The target is a NIPSNAP domain-containing protein from Microbacteriaceae.

Target sequence: MNGAVVEIRRYIAHPGKRAELAKYMDRVVIPFVQARGVEVTASLLDQTDENAYIWIRSFQDESDRERKYEAIYQNPEWVETIAPVVSGLMDFDRAVITIASPTIE

Starting antibody Fv, numbered sequentially along each chain: VH: QVQLQQPGADLVRPGVSVKLSCKASGYISEKNALNWVKQRPGQGLEWIGMIYAGRRIIRLSQKFKDKATLTVDKSSSTAYMQLSSPTSEDSAVYYCARGAEDSYLMVYWGQGTLVTVSA VL: DIVLTQSPASLTVSLGQRATISCRASKSLYHLFYNPLEWYQQKPGQPPKLLIYRASKLESGIPARFSGSGSRTDFTLTINPVEADDVATYYCQQIFFLTHTFGGGTKLEIK

The predicted pose of the binder on its target:
Amino acid sequence: MNGAVVEIRRYIAHPGKRAELAKYMDRVVIPFVQARGVEVTASLLDQTDENAYIWIRSFQDESDRERKYEAIYQNPEWVETIAPVVSGLMDFDRAVITIASPTIE
Amino acid sequence: QVQLQQPGADLVRPGVSVKLSCKASGYISEKNALNWVKQRPGQGLEWIGMIYAGRRIIRLSQKFKDKATLTVDKSSSTAYMQLSSPTSEDSAVYYCARGAEDSYLMVYWGQGTLVTVSA
Amino acid sequence: DIVLTQSPASLTVSLGQRATISCRASKSLYHLFYNPLEWYQQKPGQPPKLLIYRASKLESGIPARFSGSGSRTDFTLTINPVEADDVATYYCQQIFFLTHTFGGGTKLEIK
Repeated sequence: MNGAVVEIRRYIAHPGKRAELAKYMDRVVIPFVQARGVEVTASLLDQTDENAYIWIRSFQDESDRERKYEAIYQNPEWVETIAPVVSGLMDFDRAVITIASPTIE
Repeated sequence: QVQLQQPGADLVRPGVSVKLSCKASGYISEKNALNWVKQRPGQGLEWIGMIYAGRRIIRLSQKFKDKATLTVDKSSSTAYMQLSSPTSEDSAVYYCARGAEDSYLMVYWGQGTLVTVSA
Repeated sequence: DIVLTQSPASLTVSLGQRATISCRASKSLYHLFYNPLEWYQQKPGQPPKLLIYRASKLESGIPARFSGSGSRTDFTLTINPVEADDVATYYCQQIFFLTHTFGGGTKLEIK
């Protein structure tokens, strides 16, 4: 199958904010994206970097990823409520997003 | 096709609040975000605010938080913006705009209401 | 408190030439592979019209001679080739973190 896409997202929380970030991700962000069809396979705390939070989401292909991006990031709740809270908890400029193809089905 | 109907003009006395209307040709659902934009003659665009009723989200720019009040009447498919205590600085064209459901984008625009605040 | 600075304030081009309009944000707009920067066209006597969203995505029904590019703080609207129907003022807009700001506008004229 040409196209299955995995996104590995590494966020750097502001100092002292990682626990709050993980809680908000688990309680708000993850349910929000799941309601829009996104498969979330992991929500993780980095054991080496106390500020790093990692989560993983999957898409059927790049077209599915693009469609779900529009549904999430154009939503007024994302723009007016969720993104502002997240930006207070992490540094968007330090986020690393890796787009990958799975090797194991 | 979405059409947003606004009255063409409204003459307003200083200090007398005015309520501008924006009627959708179809249904205004709780998933529609309604935006309001101000433009003074010969000037640029200023975003006033947005109402997204399905999540009870109302956002006003800081400049307009004490000037504008946004509401939606779903039974009449009409959005409203009330301007309190108008002054000559409030004389402008006021547009309403919306996009697809669950989108902040301003794809469909009304023709605007020219508000003139007379002395 | 994000300021969008458009340049130039006005430009004049010949039909068939390329027009380039810049929008600079006072702070990075990038977050999570997303730049919430829109471009609008406004012709005299008309409401604004959405051209480009997410910095580079062409809105449905907009001719392919319009394109957007850029990321973070520096964004560009390109019109190529310029046609007579393009006489208008162009605005960028950002929607980020409780601030919703338009740029000051760029007026396009044809000589």

Every structure and effect described here comes from computed predictions, not from measurement.

Predicted affinity for the target after heavy-chain Tyr104→Phe + light-chain Tyr53→Leu is reduced. In CDR-H3, Phe104 keeps the backbone hydrogen bond to target Gln74 and still lies against Gln74 and Val79. In the framework, Leu53 gives up the tyrosine's hydrogen bond and packing with target Glu70, although light-chain Lys57 now pairs with that acid. This loss is a plausible cause, but the two changes are not separated. The starting design remains the template, on which the next variant is built.

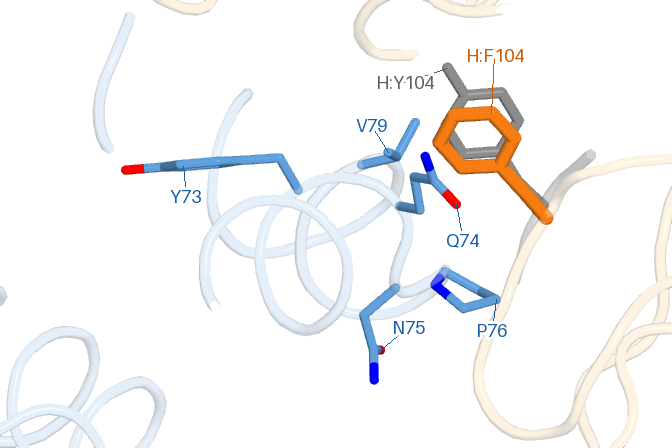
Heavy-chain Tyr104→Phe is shown with the old side chain in gray, the new in orange, and target residues including Gln74 and Val79 in blue. Dashes in these pictures mark polar contacts in a single prediction; the text counts only contacts that most of the models share.

In terms of binding, light-chain Tyr30→Ile is expected to leave the antibody on par with the template. Either side chain at this CDR-L1 position only grazes target Phe92 and Asp93. The change is not kept.

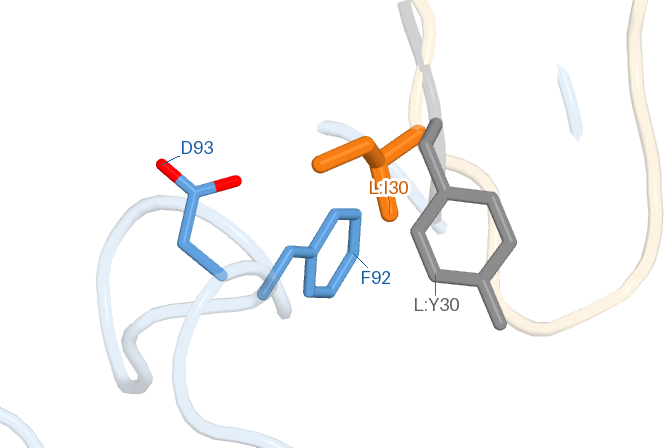
Light-chain Tyr30→Ile is shown near target Phe92 and Asp93.

Owing to light-chain Phe33→Asp, the modelled complex strengthens. The CDR-L1 phenylalanine rests on target Ile97. Aspartate keeps that contact and adds a salt bridge to Arg9, hydrogen bonds to Tyr69 and Tyr73, and packing with Tyr69. A carboxylate can engage polar groups that a phenyl ring leaves unused, which apparently outweighs the repulsion from nearby target Glu7. This variant becomes the template.

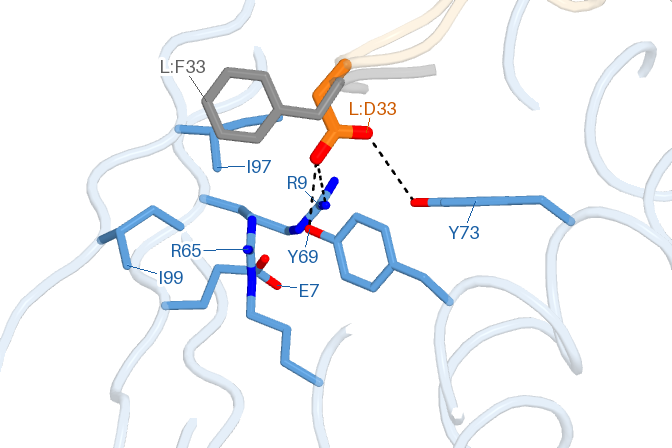
Light-chain Phe33→Asp is shown among target Glu7, Arg9, Tyr69, Tyr73 and Ile97.

Computed affinity after heavy-chain Arg55→Leu + light-chain Tyr53→Phe is greatly reduced. Leu55 in CDR-H2 cannot form the arginine's salt bridge to target Glu77, and Phe53 lacks the hydroxyl that bonds to target Glu70. Neighbouring CDR-H2 residues also lose packing against target Pro76, Glu77 and Glu80. Depriving two acids of their partners probably accounts for the drop, and the template stands.

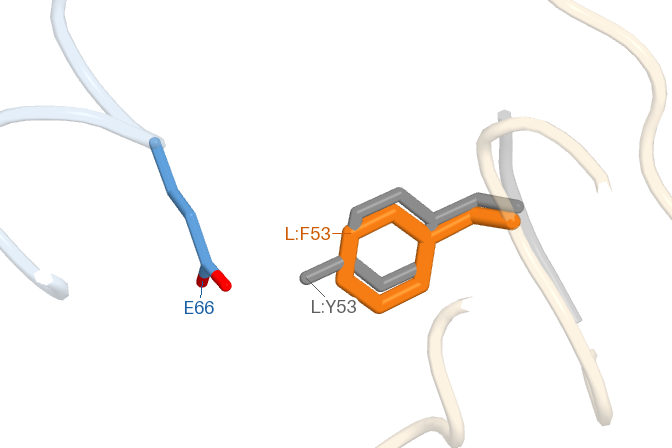
Light-chain Tyr53→Phe is shown near target Glu66, with the old binder superimposed on the new pose.

Heavy-chain Tyr104→Phe + light-chain Leu98→Ile makes the antibody far inferior to the template in predicted binding. Phe104 holds its backbone bond, but its packing shifts from target Gln74 and Val79 to Pro76, which heavy-chain Met50 releases. In CDR-L3, Ile98 loses the leucine's contact with target Pro84. Neither change is kept.

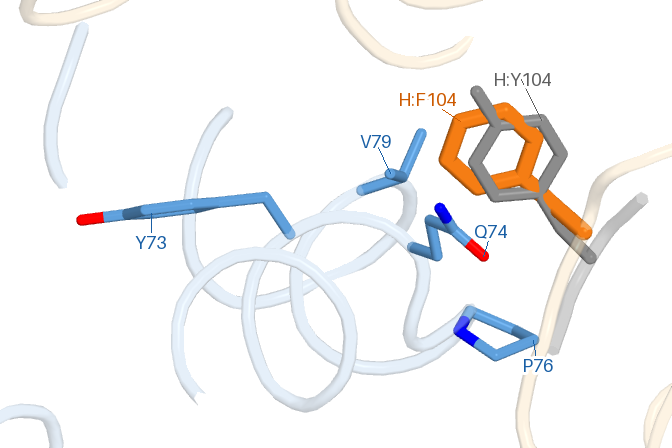
Heavy-chain Tyr104→Phe is shown with target Gln74, Pro76 and Val79.

With light-chain Lys57→Arg + Phe96→Ser, the modelled complex stays about as strong as before. Arg57 preserves the CDR-L2 salt bridge to target Glu66, while Ser96 in CDR-L3 gives up packing on target Ala83 and finds no lasting replacement. That contact seems to matter little. The template is unchanged.

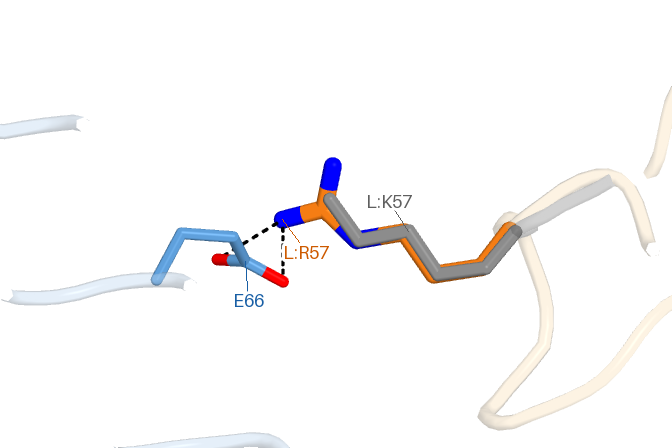
Light-chain Lys57→Arg is shown beside target Glu66.

Predicted affinity after light-chain Leu98→Glu is essentially unchanged. Glutamate leaves target Pro84 and merely brushes Glu80. The Pro84 contact thus appears dispensable, and its loss alone is unlikely to explain the large drop in the Ile98 variant. The template retains leucine.

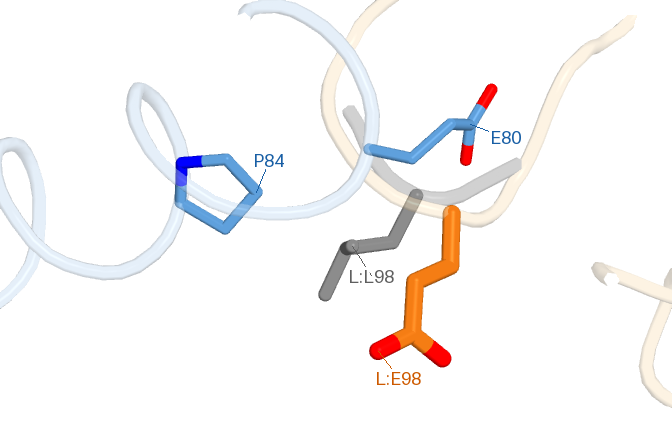
Light-chain Leu98→Glu is shown with target Glu80 and Pro84.

On its own, heavy-chain Tyr104→Phe is expected to give a binder inferior to the template. The backbone bond survives, but the ring trades target Gln74 and Val79 for Pro76 and Glu80. Heavy-chain Ser103 loses its hydrogen bond to target Gln74, and heavy-chain Met50 comes off Pro76. The tyrosine hydroxyl has no evident partner on the target, yet it may help seat the loop. Tyrosine stays.

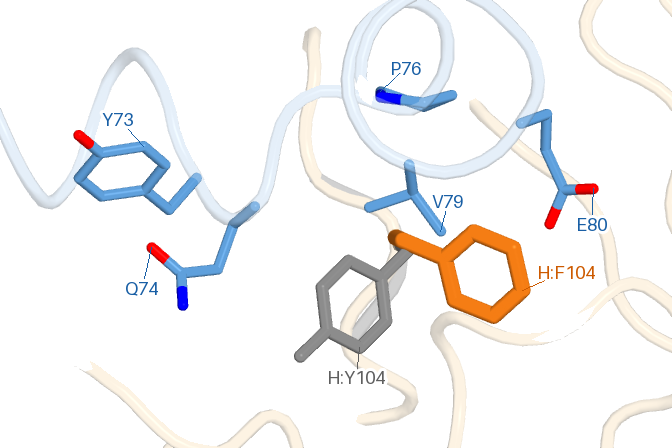
Heavy-chain Tyr104→Phe is shown with target Gln74, Pro76, Val79 and Glu80.

Owing to heavy-chain Tyr52→Val + light-chain Tyr34→Met, the complex is predicted to weaken. Val52 in CDR-H2 still meets target Pro76. Met34 in CDR-L1 still meets target Tyr73 but loses the hydrogen bond to Trp78. Despite new packing elsewhere, light-chain Asp33 also parts from target Arg9 and Tyr69, so a disturbed polar network may be responsible. Both changes are dropped.

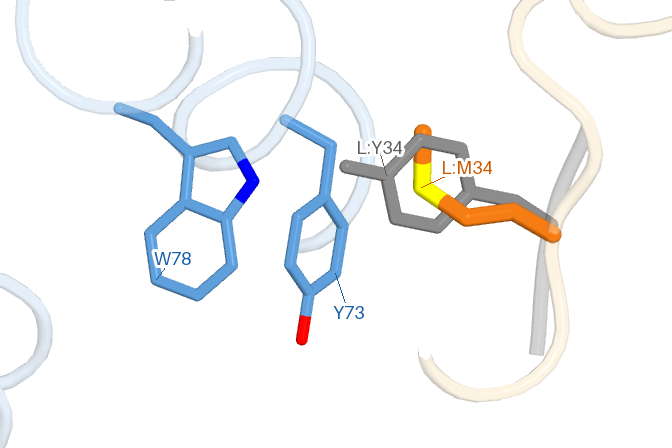
Light-chain Tyr34→Met is shown beside target Tyr73 and Trp78.

Computed affinity after heavy-chain Arg55→Lys + light-chain Phe96→Tyr is about the same. Lysine retains the packing and salt bridge with target Glu77, suggesting that either positive side chain serves. Tyr96 leaves target Ala83 and only skims Phe92. The template stands.

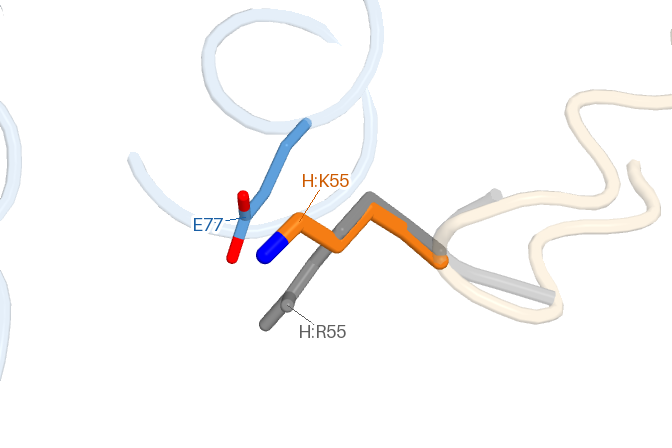
Heavy-chain Arg55→Lys is shown beside target Glu77.

Heavy-chain Ser103→Arg makes the antibody far inferior to the template in modelled binding. Arginine gains a salt bridge to target Glu70 and lies against Gln74, but the serine's hydrogen bond to Gln74 disappears, as does the contact of heavy-chain Met50 with target Pro76. The added bulk probably disturbs the fit of CDR-H3 more than an ion pair can repay. Serine stays.

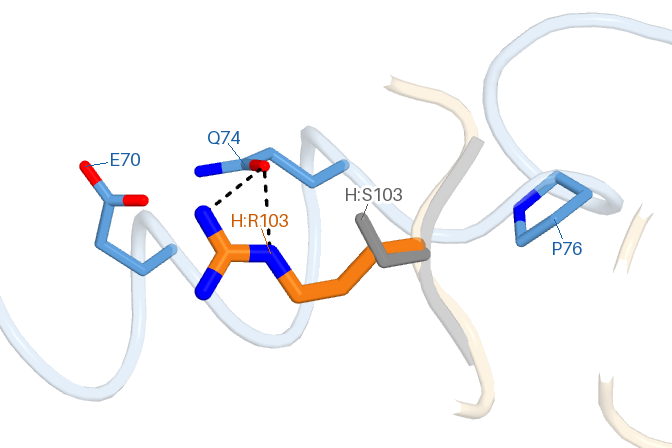
Heavy-chain Ser103→Arg is shown with target Glu70, Gln74 and Pro76.

Owing to heavy-chain Arg55→Lys + light-chain Leu32→Thr, the predicted complex strengthens. Lys55 again pairs with target Glu77. In CDR-L1, Thr32 keeps the leucine's packing against target Tyr11 and Phe92, adds Ala95, and hydrogen-bonds to Arg9. Light-chain Ser28 also gains a bond to target Asp93. Threonine's methyl and hydroxyl plausibly suit this partly polar patch, although neither change is tested alone. Both enter the template.

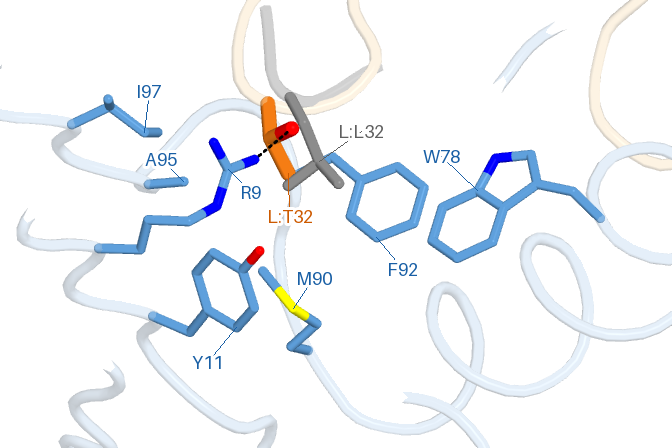
Light-chain Leu32→Thr is shown among target Arg9, Tyr11, Phe92 and Ala95.

Expected affinity after heavy-chain Arg59→Trp is reduced. This CDR-H2 arginine holds target Glu80 through a salt bridge and a hydrogen bond to its backbone. Tryptophan spreads over target Pro76, Glu77 and Glu80 and bonds to Thr81, while contacts shift in both chains. Broader packing apparently cannot replace the charge pair, so arginine stays.

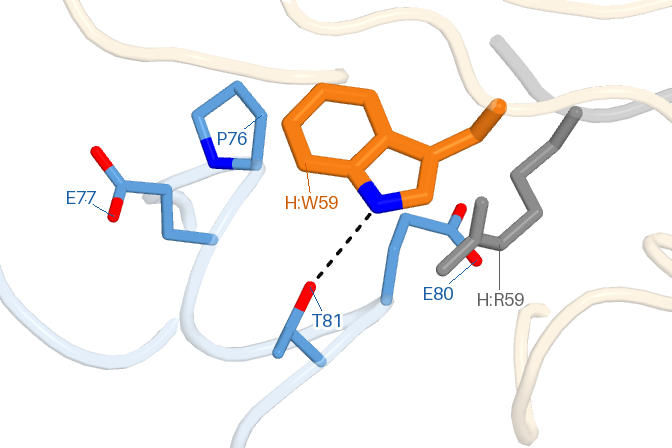
Heavy-chain Arg59→Trp is shown with target Pro76, Glu77, Glu80 and Thr81.

In predicted binding, heavy-chain Tyr104→Ser + light-chain Tyr34→Gly leaves the antibody inferior to the template. Ser104 bonds to the backbone of target Gln74 but lacks the ring's packing on Gln74 and Val79. Gly34 lets go of target Tyr73 and Trp78, and heavy-chain Ser103 loses its bond to Gln74. Removing both rings probably costs more than the rearranged CDR-L1 contacts recover. Neither change is kept.

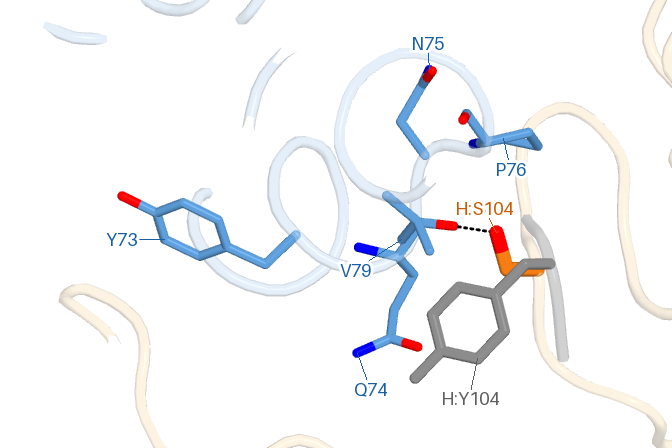
Heavy-chain Tyr104→Ser is shown with target Tyr73, Gln74 and Val79.

With light-chain Tyr30→Ile + His31→Ile, the modelled complex strengthens. Ile30 now packs against target Asp93, as does light-chain Arg72, while light-chain Ser28 loses its bond there. Ile31 keeps the histidine's contact with target Phe92 but not those with Trp78 and Ala83, so the contacts do not clearly explain the gain. Since Ile30 alone is neutral on an earlier template, the benefit may depend on Ile31 or on the altered loop around it. Both changes enter the template.

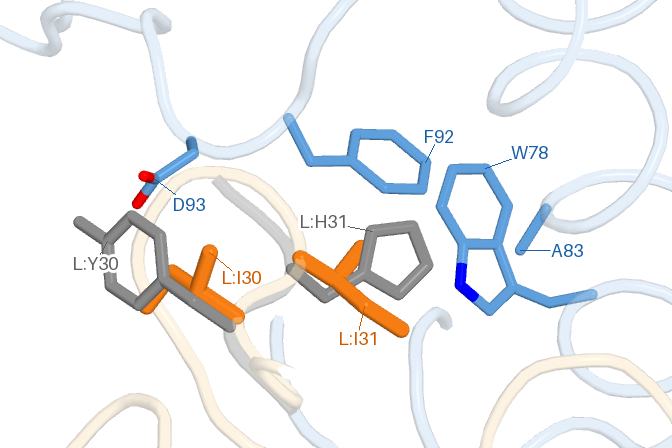
Light-chain Tyr30→Ile + His31→Ile is shown with target Trp78, Ala83, Phe92 and Asp93.

Predicted affinity after light-chain Tyr34→Arg + Arg54→Lys is sharply reduced. Arg34 lies against target Tyr69 and Tyr73, but it forfeits the bond to Trp78 and brings a positive charge close to Arg9. Position 54 in CDR-L2 hardly reaches the target in either form, and light-chain Tyr53 loses packing with target Glu70. Repulsion at position 34 is a likely contributor. The template stands.

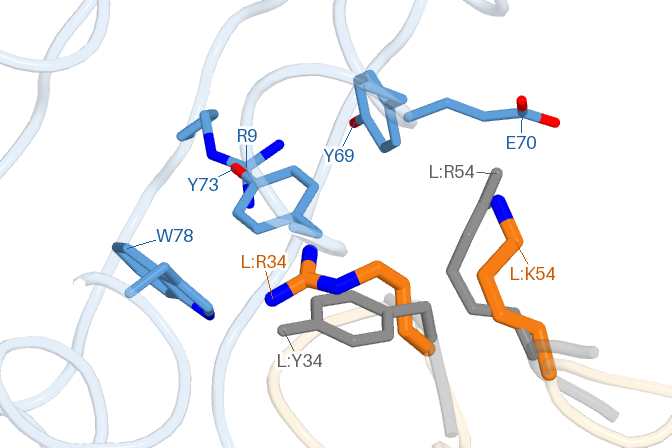
Light-chain Tyr34→Arg + Arg54→Lys is shown with target Arg9, Tyr69, Glu70, Tyr73 and Trp78.

Heavy-chain Leu105→Ile + light-chain Thr32→Ser is expected to give a binder far inferior to the template. Ile105 in CDR-H3 still rests on target Gln74. Ser32 keeps target Arg9 and Phe92 and gains Tyr73, but loses Tyr11 and Ala95. The missing methyl may matter, as may the new branching at 105, though the contacts hardly explain so large a drop. Neither change is kept.

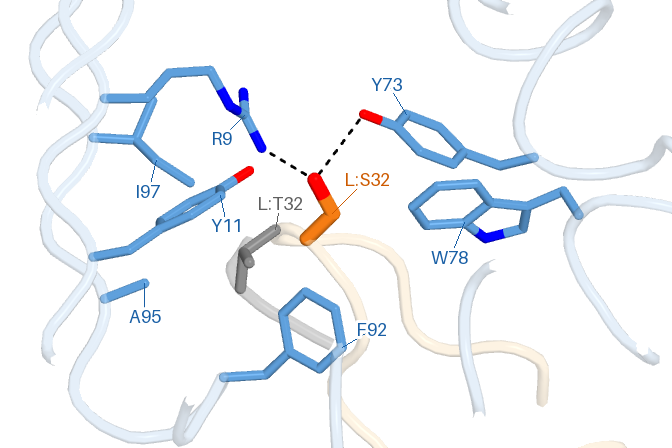
Light-chain Thr32→Ser is shown among target Arg9, Tyr11, Tyr73, Phe92 and Ala95.

The best design overall carries heavy-chain Arg55→Lys and light-chain Tyr30→Ile + His31→Ile + Leu32→Thr + Phe33→Asp. It is predicted to bind far better than the starting design, and its interface is modelled with confidence.

Final sequence: VH: QVQLQQPGADLVRPGVSVKLSCKASGYISEKNALNWVKQRPGQGLEWIGMIYAGKRIIRLSQKFKDKATLTVDKSSSTAYMQLSSPTSEDSAVYYCARGAEDSYLMVYWGQGTLVTVSA VL: DIVLTQSPASLTVSLGQRATISCRASKSLIITDYNPLEWYQQKPGQPPKLLIYRASKLESGIPARFSGSGSRTDFTLTINPVEADDVATYYCQQIFFLTHTFGGGTKLEIK

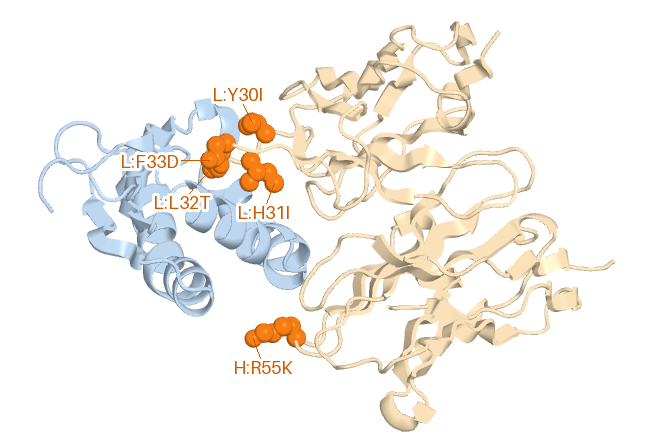
The whole final complex is shown with the target in pale blue, the binder in pale orange, and side chains that differ from the start as orange spheres.

Against this target, the predictions favor a light-chain CDR-L1 that combines compact polar residues with aliphatic packing. Asp33 pairs with target Arg9 and, in the final model, Arg65. Thr32 bonds to target Arg9 while fitting against Tyr11, Phe92 and Ala95. Isoleucines at 30 and 31 meet target Asp93 and Phe92, and Tyr34 offers a ring to target Tyr73 and a hydrogen bond to Trp78.

Along the target's helical surface, they favor positive side chains at heavy-chain 55 and 59, facing Glu77 and Glu80, and a small serine at heavy-chain 103 with tyrosine at 104, facing Gln74 and Val79. The hydroxyl of light-chain Tyr53, directed at target Glu70, is probably worth keeping too, whereas light-chain 96 appears tolerant. The predictions argue against leaving those acids unpaired, placing positive charge beside target Arg9, crowding heavy-chain 103, or replacing the tyrosines at heavy-chain 104 and light-chain 34.